Q: The target is a rhodanese-like domain-containing protein from Oceanospirillaceae.

Target sequence: MKNNAIWLCLLMSSTVFAAPEPPATQWPGVELTEASLFSNAGYRIKRFRSPTPPTHEQATVIDTQTLLRMLAKQPDLPLIDVRPADITNGIFIYSAPHLSLPDSVWLPNVGKGVLDNDTTDYYRKHLTRLTEGDKNNPVVLFCRADCWMSWNAAKRAANWGYTQLYWYRDGIDGWEEADKTLVSVTPTLLGQE

Starting minibinder: ATEDFRELMMLIEILAEQVREEKREKGLPTLERTVRMTFKGTEYKLVIHINEDGSANVALEEL

Structure prediction before any mutation:
Amino acid sequence: MKNNAIWLCLLMSSTVFAAPEPPATQWPGVELTEASLFSNAGYRIKRFRSPTPPTHEQATVIDTQTLLRMLAKQPDLPLIDVRPADITNGIFIYSAPHLSLPDSVWLPNVGKGVLDNDTTDYYRKHLTRLTEGDKNNPVVLFCRADCWMSWNAAKRAANWGYTQLYWYRDGIDGWEEADKTLVSVTPTLLGQE
Amino acid sequence: ATEDFRELMMLIEILAEQVREEKREKGLPTLERTVRMTFKGTEYKLVIHINEDGSANVALEEL
């Protein structure tokens, strides 16, 4: 059983002279520092739904209008949605239709900061497929505004040698703000035969 | 195909147990959850309802 220590201040008596619970709550107040939000390798590992930087050191940041111009020029440009999904017995589980950009590919969980081997292999395999084995072919990575998972996914792909990474920073929220249609997308299957 | 059906049923049973556990943890008299998944290339919608006695009713729809 995971131990979430819930500290209860119990007064053993109803008397006013009973000392309050000792101030055990003076534990370090710095466990949520900016440095603790990243792994040693530089991936975001906590608070994925929080403001993201306006730039990316290893990818080109694009907005909705730039993405639309890119799609007009290359309609088959890979669009990778990295928003998470729960997993049960190797199957992705979600409660409502997953609405995403038209023609996008949903690769759940590949934007987490620490990936297990199965998720690493899943992301690597489908990046290879979507780029036709050429790491110089472009891909777009997105989730939503204020979502670090696509930032992570772009960083990881860059570290694997992909050279044309586009981070669509506003993601779903930017698409909706531009009054663009979303469509139902199912996730790419986890695990191969 | 018989193995696929058996795997699907086993997955449904696991999902139903997860809902039962959530019902128990939250102290609810009943609990209903809608689950969507893609299994072997087909998308399914499950409606899992846990009754007061802990039994489960599951409706399965191929989408």

A: All structures and binding outcomes here are computed predictions, not measurements.

Q: The first round is R36Y, in the binder's first strand. Is predicted binding to the target enhanced?

A: Yes, greatly, and this variant becomes the parent sequence. Arg36 makes a backbone-to-backbone hydrogen bond with the target's Tyr94 and lies against Tyr94, Ala96 and Pro97. Tyr36 keeps all of that and adds the target's Ser95, although the binder's Gln18 loses its hydrogen bond to the target's Thr88. A flat ring probably covers this stretch better than a flexible, charged chain.

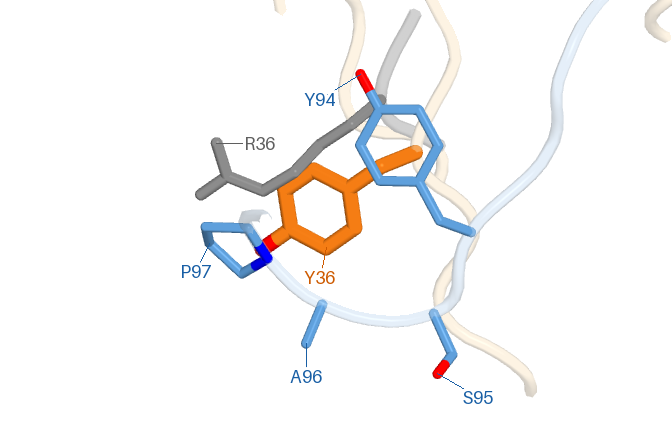
R36Y, with the old side chain in gray, the new one in orange, and the target's Tyr94, Ser95, Ala96 and Pro97 in blue. Only one of the repeated predictions is pictured each time, with dashes for its possible hydrogen bonds; only those that persist from model to model count as bonds in the text.

Q: Is the E43D variant, altered in the second strand, expected to bind less well than the parent sequence?

A: Yes, less well. Glu43 hydrogen-bonds to the target's Tyr94 and rests against its Thr186, whereas Asp43 only grazes Thr186. The binder's Thr38 also loses a hydrogen bond to Tyr94, while Gln18 regains its own to the target's Thr88. Aspartate keeps the charge but is one carbon shorter, so reach seems to matter.

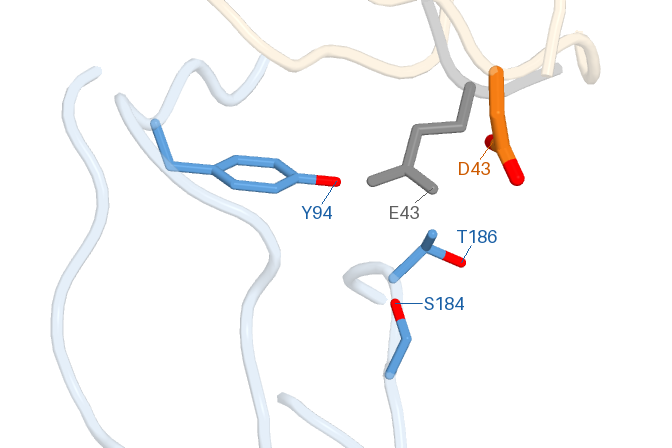
E43D, with the target's Tyr94, Ser184 and Thr186.

Q: True or false: K40W, in a binder loop, would outperform the parent sequence in modelled binding.

A: False, it would underperform. Lys40 brushes the target's Leu189, but Trp40 finds no lasting contact, and the binder's Met37 comes away from the target's Ile91. The bulky ring may unsettle nearby packing while offering nothing in return.

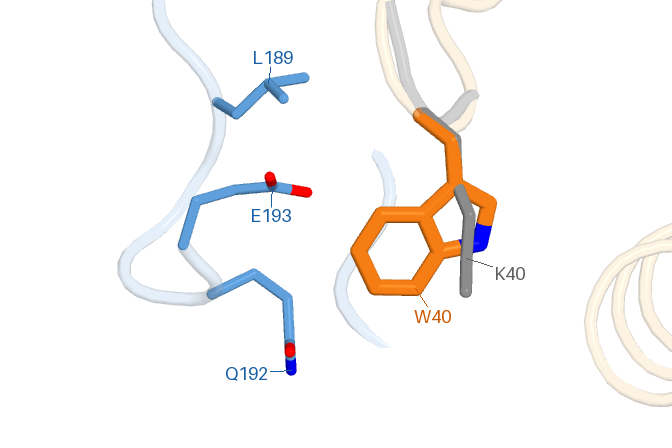
K40W, with the target's Leu189, Gln192 and Glu193.

Q: Does the mutation E43I hurt or help predicted binding?

A: It hurts, so Glu43 stays. Isoleucine still sits against the target's Thr186, but its side chain cannot hydrogen-bond to Tyr94. As with aspartate, the binder's Thr38 loses its bond to the target and Gln18 recovers one. Contact with Thr186 alone apparently cannot replace a long, polar side chain.

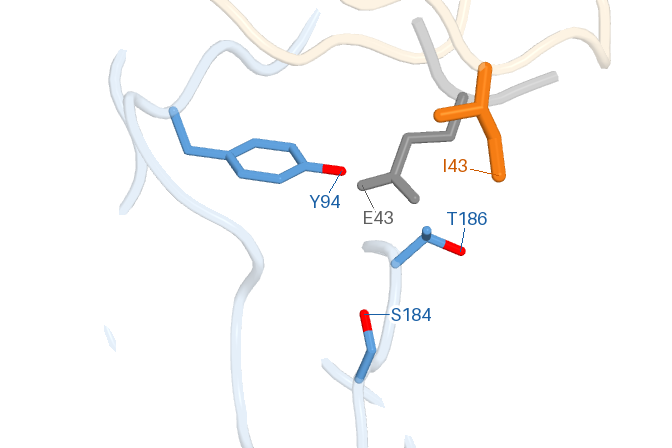
E43I, with the target's Tyr94, Ser184 and Thr186.

Q: Is computed binding worse or better with Y36L?

A: Worse. Leu36 preserves the backbone bond to the target's Tyr94 and the contacts with Tyr94, Ala96 and Pro97, but gives up Ser95. Arginine misses that residue too, which suggests that tyrosine's advantage lies in the breadth of its ring more than in hydrophobicity alone.

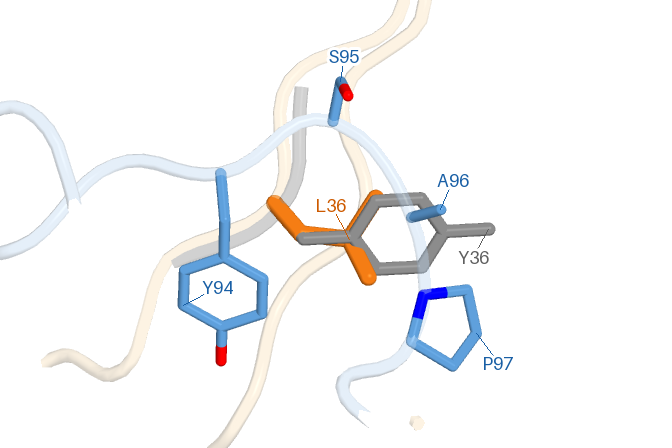
Y36L, with the target's Tyr94, Ser95, Ala96 and Pro97.

Q: Does F39L, in the first strand, enhance predicted binding?

A: No, it is essentially unaltered, and Phe39 is kept. Either side chain meets the target's Ile91. The binder shifts, so that its Ile14 gains contact with the target's Thr88 while its Met37 loses Ile91. These changes may offset each other.

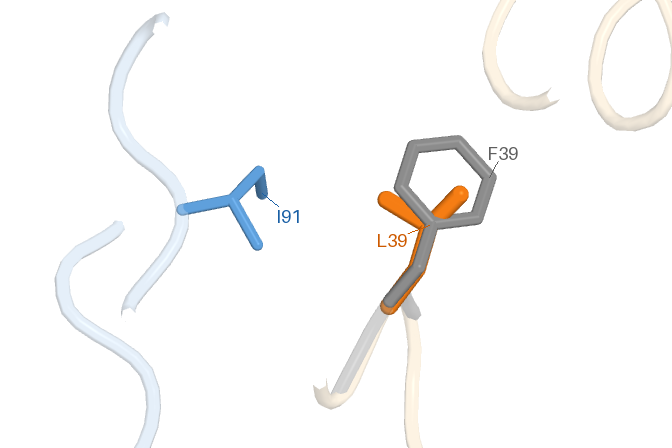
F39L, with the target's Ile91.

Q: The next round is M37F, in the same strand. Is it predicted to bind less well than the parent sequence?

A: No, it is predicted to bind better, and Phe37 joins Tyr36 in the parent sequence. Methionine and phenylalanine both lie against the target's Ile91 and Ile93, but the rigid ring plausibly fits that hydrophobic surface more snugly. The binder's Ile14 also comes into contact with the target's Thr88.

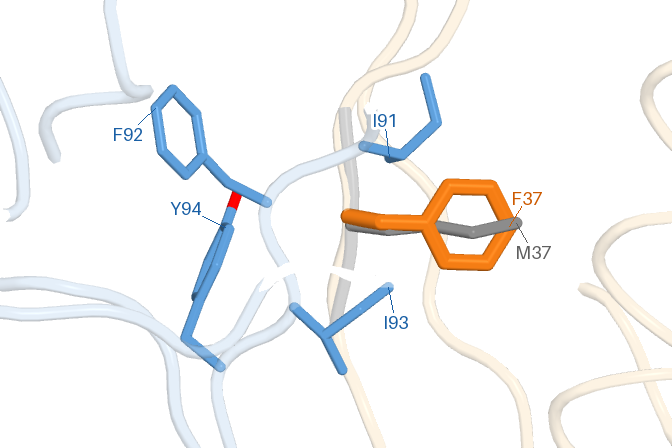
M37F, with the target's Ile91, Phe92, Ile93 and Tyr94.

Q: True or false: F37S would beat this new parent sequence in computed binding.

A: False, it would fall far short. Ser37 hydrogen-bonds to the backbone of the target's Phe92 but abandons Ile91 and Ile93. The binder's Thr38 picks up the target's Thr186, yet neither gain seems to repay the lost hydrophobic packing.

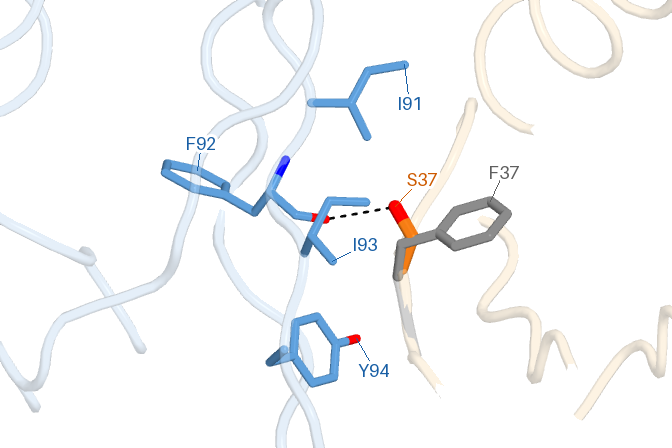
F37S, with the old binder laid onto the new pose beside the target's Ile91, Phe92, Ile93 and Tyr94.

Q: Say whether M10L, in the first helix, hurts or helps modelled binding.

A: Neither, so Met10 remains. The binder settles differently, but both side chains only skim the target's Asn89. With so little contact, exchanging one nonpolar residue for another probably has little to act on.

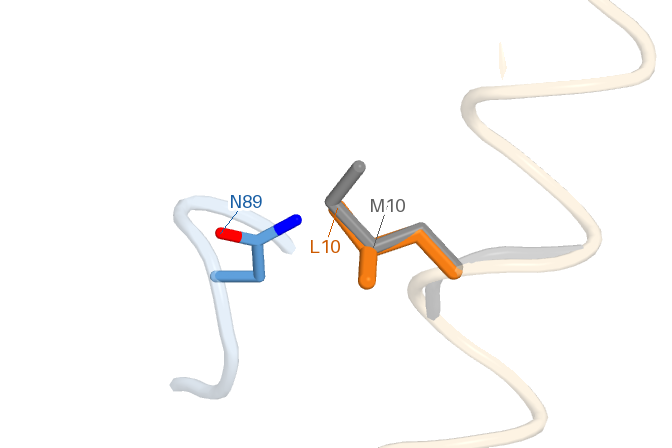
M10L, with the old binder laid onto the new pose beside the target's Asn89.

Q: Is binding expected to be worse or better with I14L, in the same helix?

A: Neither; it is about the same, and Ile14 stays. Although the pose moves, leucine touches the target's Thr88 and Asn89 just as isoleucine does. The site appears to accept either shape at this size.

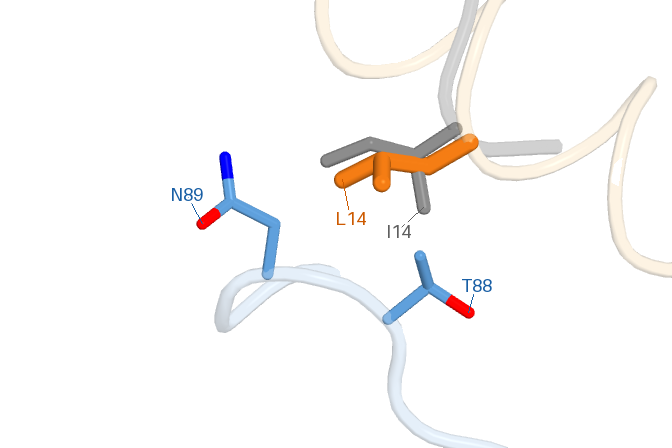
I14L, with the target's Thr88 and Asn89.

Q: Is predicted binding enhanced by I14Y?

A: No, it is sharply diminished. Tyr14 keeps the target's Thr88 but loses Asn89, the binder shifts, and its Leu15 parts from Thr88. Since leucine is tolerated at position 14, the likely trouble is a ring too large to let the helix sit well.

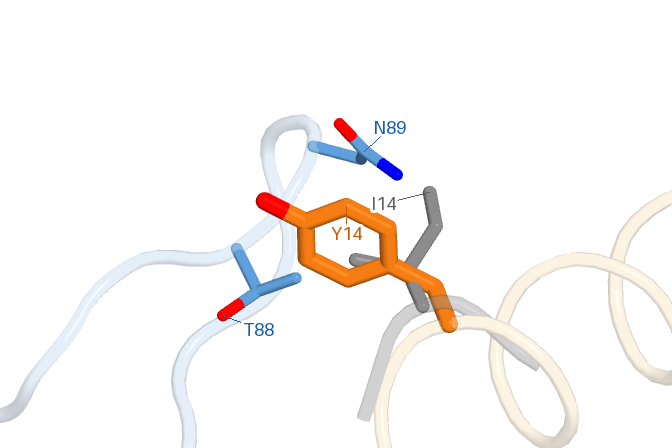
I14Y, with the target's Thr88 and Asn89.

Q: Does the L11N variant, also altered in that helix, bind less well than the parent sequence in the predictions?

A: Yes, less well. Leu11 nestles against the target's Thr88 and Ile91. Asn11 retains Ile91 and adds a hydrogen bond to the target's Asn89, but both it and the binder's Ile14 lose their packing against Thr88. Nonpolar contact seems more valuable here than the new bond.

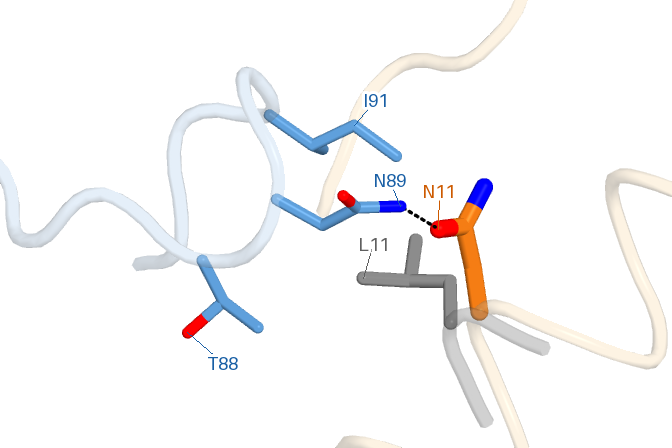
L11N, with the target's Thr88, Asn89 and Ile91.

Q: True or false: F37V would outperform the parent sequence in predicted binding.

A: False, it would do worse. Valine reaches the target's Ile93 but not Ile91, and is presumably too short to span both as phenylalanine does. New packing of the binder's Thr38 and Glu43 against the target's Pro187 and Tyr94, respectively, does not make up the difference.

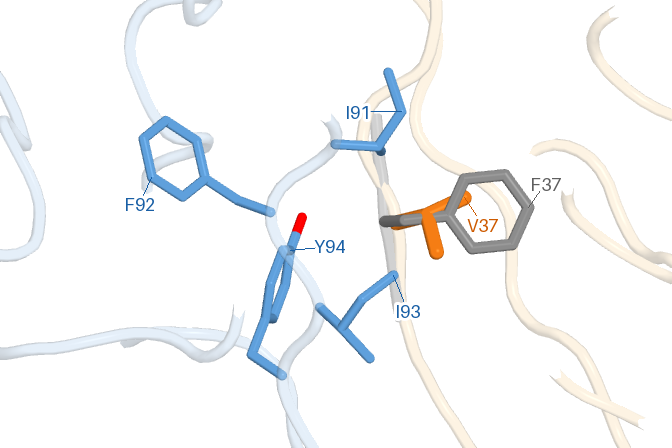
F37V, with the target's Ile91, Phe92, Ile93 and Tyr94.

Q: Does F37I hurt or help computed binding?

A: It hurts. Like phenylalanine, isoleucine touches the target's Ile91 and Ile93, and the binder's Thr38 and Glu43 gain the same contacts as in the valine round. The contacts alone don't explain the drop, though a broad ring may fit more closely than a branched chain.

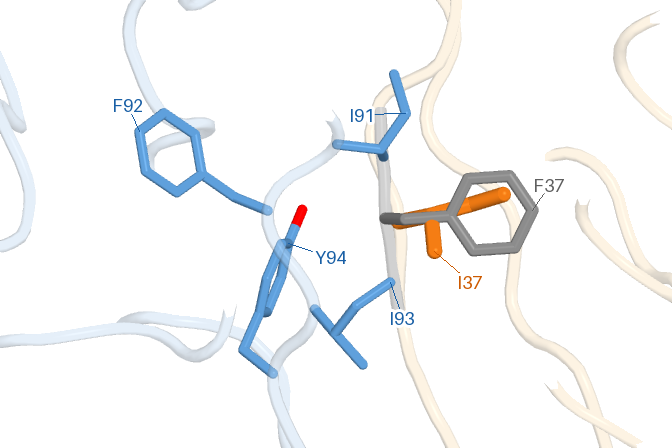
F37I, with the target's Ile91, Phe92, Ile93 and Tyr94.

Q: Is modelled binding worse or better with F37T?

A: Worse, so Phe37 is retained. Threonine trades the target's Ile91 and Ile93 for a hydrogen bond to the backbone of its Phe92, while the binder's Thr38 gains the target's Thr186 and Pro187. As with serine, a small polar group looks ill suited to this hydrophobic patch, although the penalty is smaller.

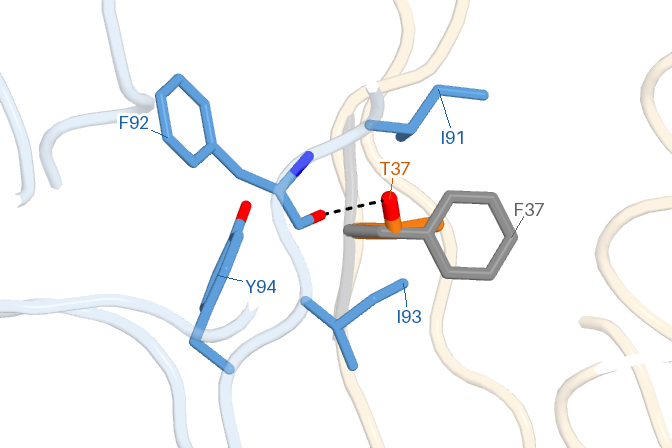
F37T, with the old binder laid onto the new pose beside the target's Ile91, Phe92, Ile93 and Tyr94.

Q: Does the mutation T38V, in the first strand, enhance predicted binding?

A: Yes, and Val38 enters the parent sequence. Thr38 hydrogen-bonds to the target's Tyr94 and leans on its Leu189. Valine gives up both and, with the binder repositioned, rests against the target's Thr186. Replacing a hydroxyl with a methyl preserves the branched shape that strands favor, and may suit this spot better than the hydrogen bond does.

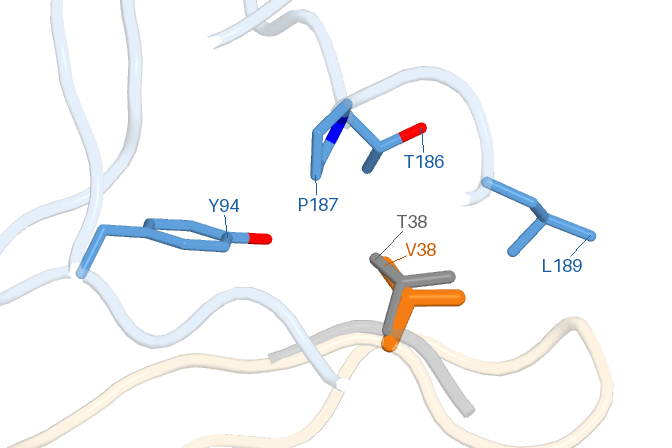
T38V, with the target's Tyr94, Thr186, Pro187 and Leu189.

Q: Is the F37H variant expected to bind less well than that parent sequence?

A: Yes, far less well. Phe37 covers the target's Ile91 and Ile93, but with histidine the binder cannot be placed reliably, so no new contacts can be described. A ring alone is apparently not enough, and histidine's is probably too polar.

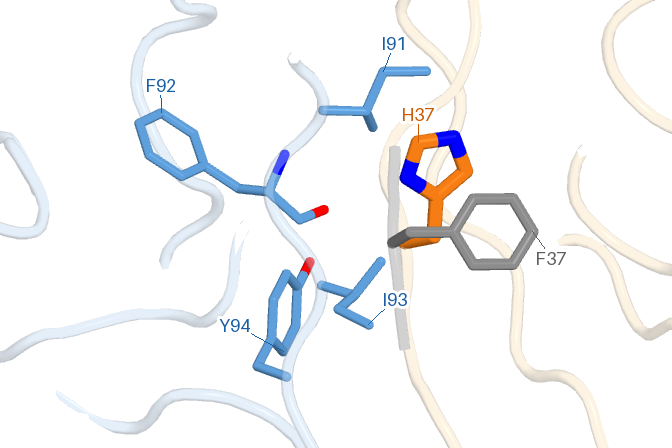
F37H, with the target's Ile91, Phe92, Ile93 and Tyr94.

Q: Which design comes out best overall?

A: The one carrying R36Y, M37F and T38V. It is predicted to bind far better than the starting design, and its interface is modelled with confidence.

Its sequence: ATEDFRELMMLIEILAEQVREEKREKGLPTLERTVYFVFKGTEYKLVIHINEDGSANVALEEL

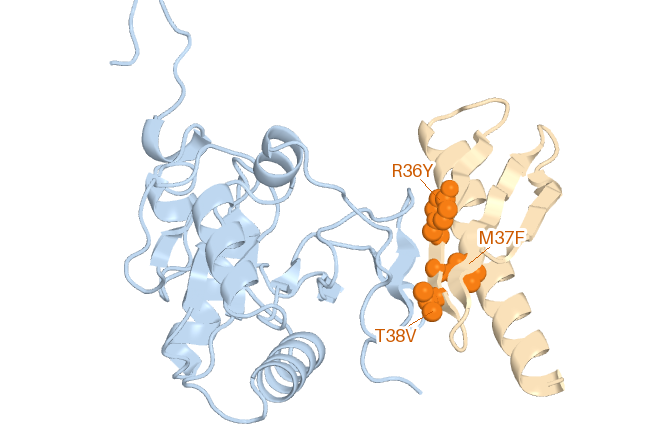
The whole final complex, with the target in pale blue, the binder in pale orange, and the side chains changed by R36Y, M37F and T38V as orange spheres.

Q: What does this target want from a binder?

A: The predictions favor a binder strand that pairs with the target's backbone at Tyr94 and carries two aromatic residues: tyrosine at 36 to lie along the target's Tyr94 to Pro97, and phenylalanine at 37 to cover its Ile91 and Ile93. They prefer valine to threonine at 38, against the target's Thr186, and glutamate at 43, long enough to hydrogen-bond to Tyr94. On the binder's helix, they favor medium-sized nonpolar residues around the target's Thr88, with leucine at 11 and isoleucine or leucine at 14. The binder's Leu15, Gln18 and Val35 also make contact, but their preferences are untested, while positions 10 and 39 accept leucine with little effect.

The predictions argue against polar or smaller branched residues at binder position 37, arginine or leucine at 36, aspartate or isoleucine at 43, and bulky rings at 14 or 40. They also argue against giving up hydrophobic packing for a hydrogen bond, a trade that lowers predicted binding at both 11 and 37.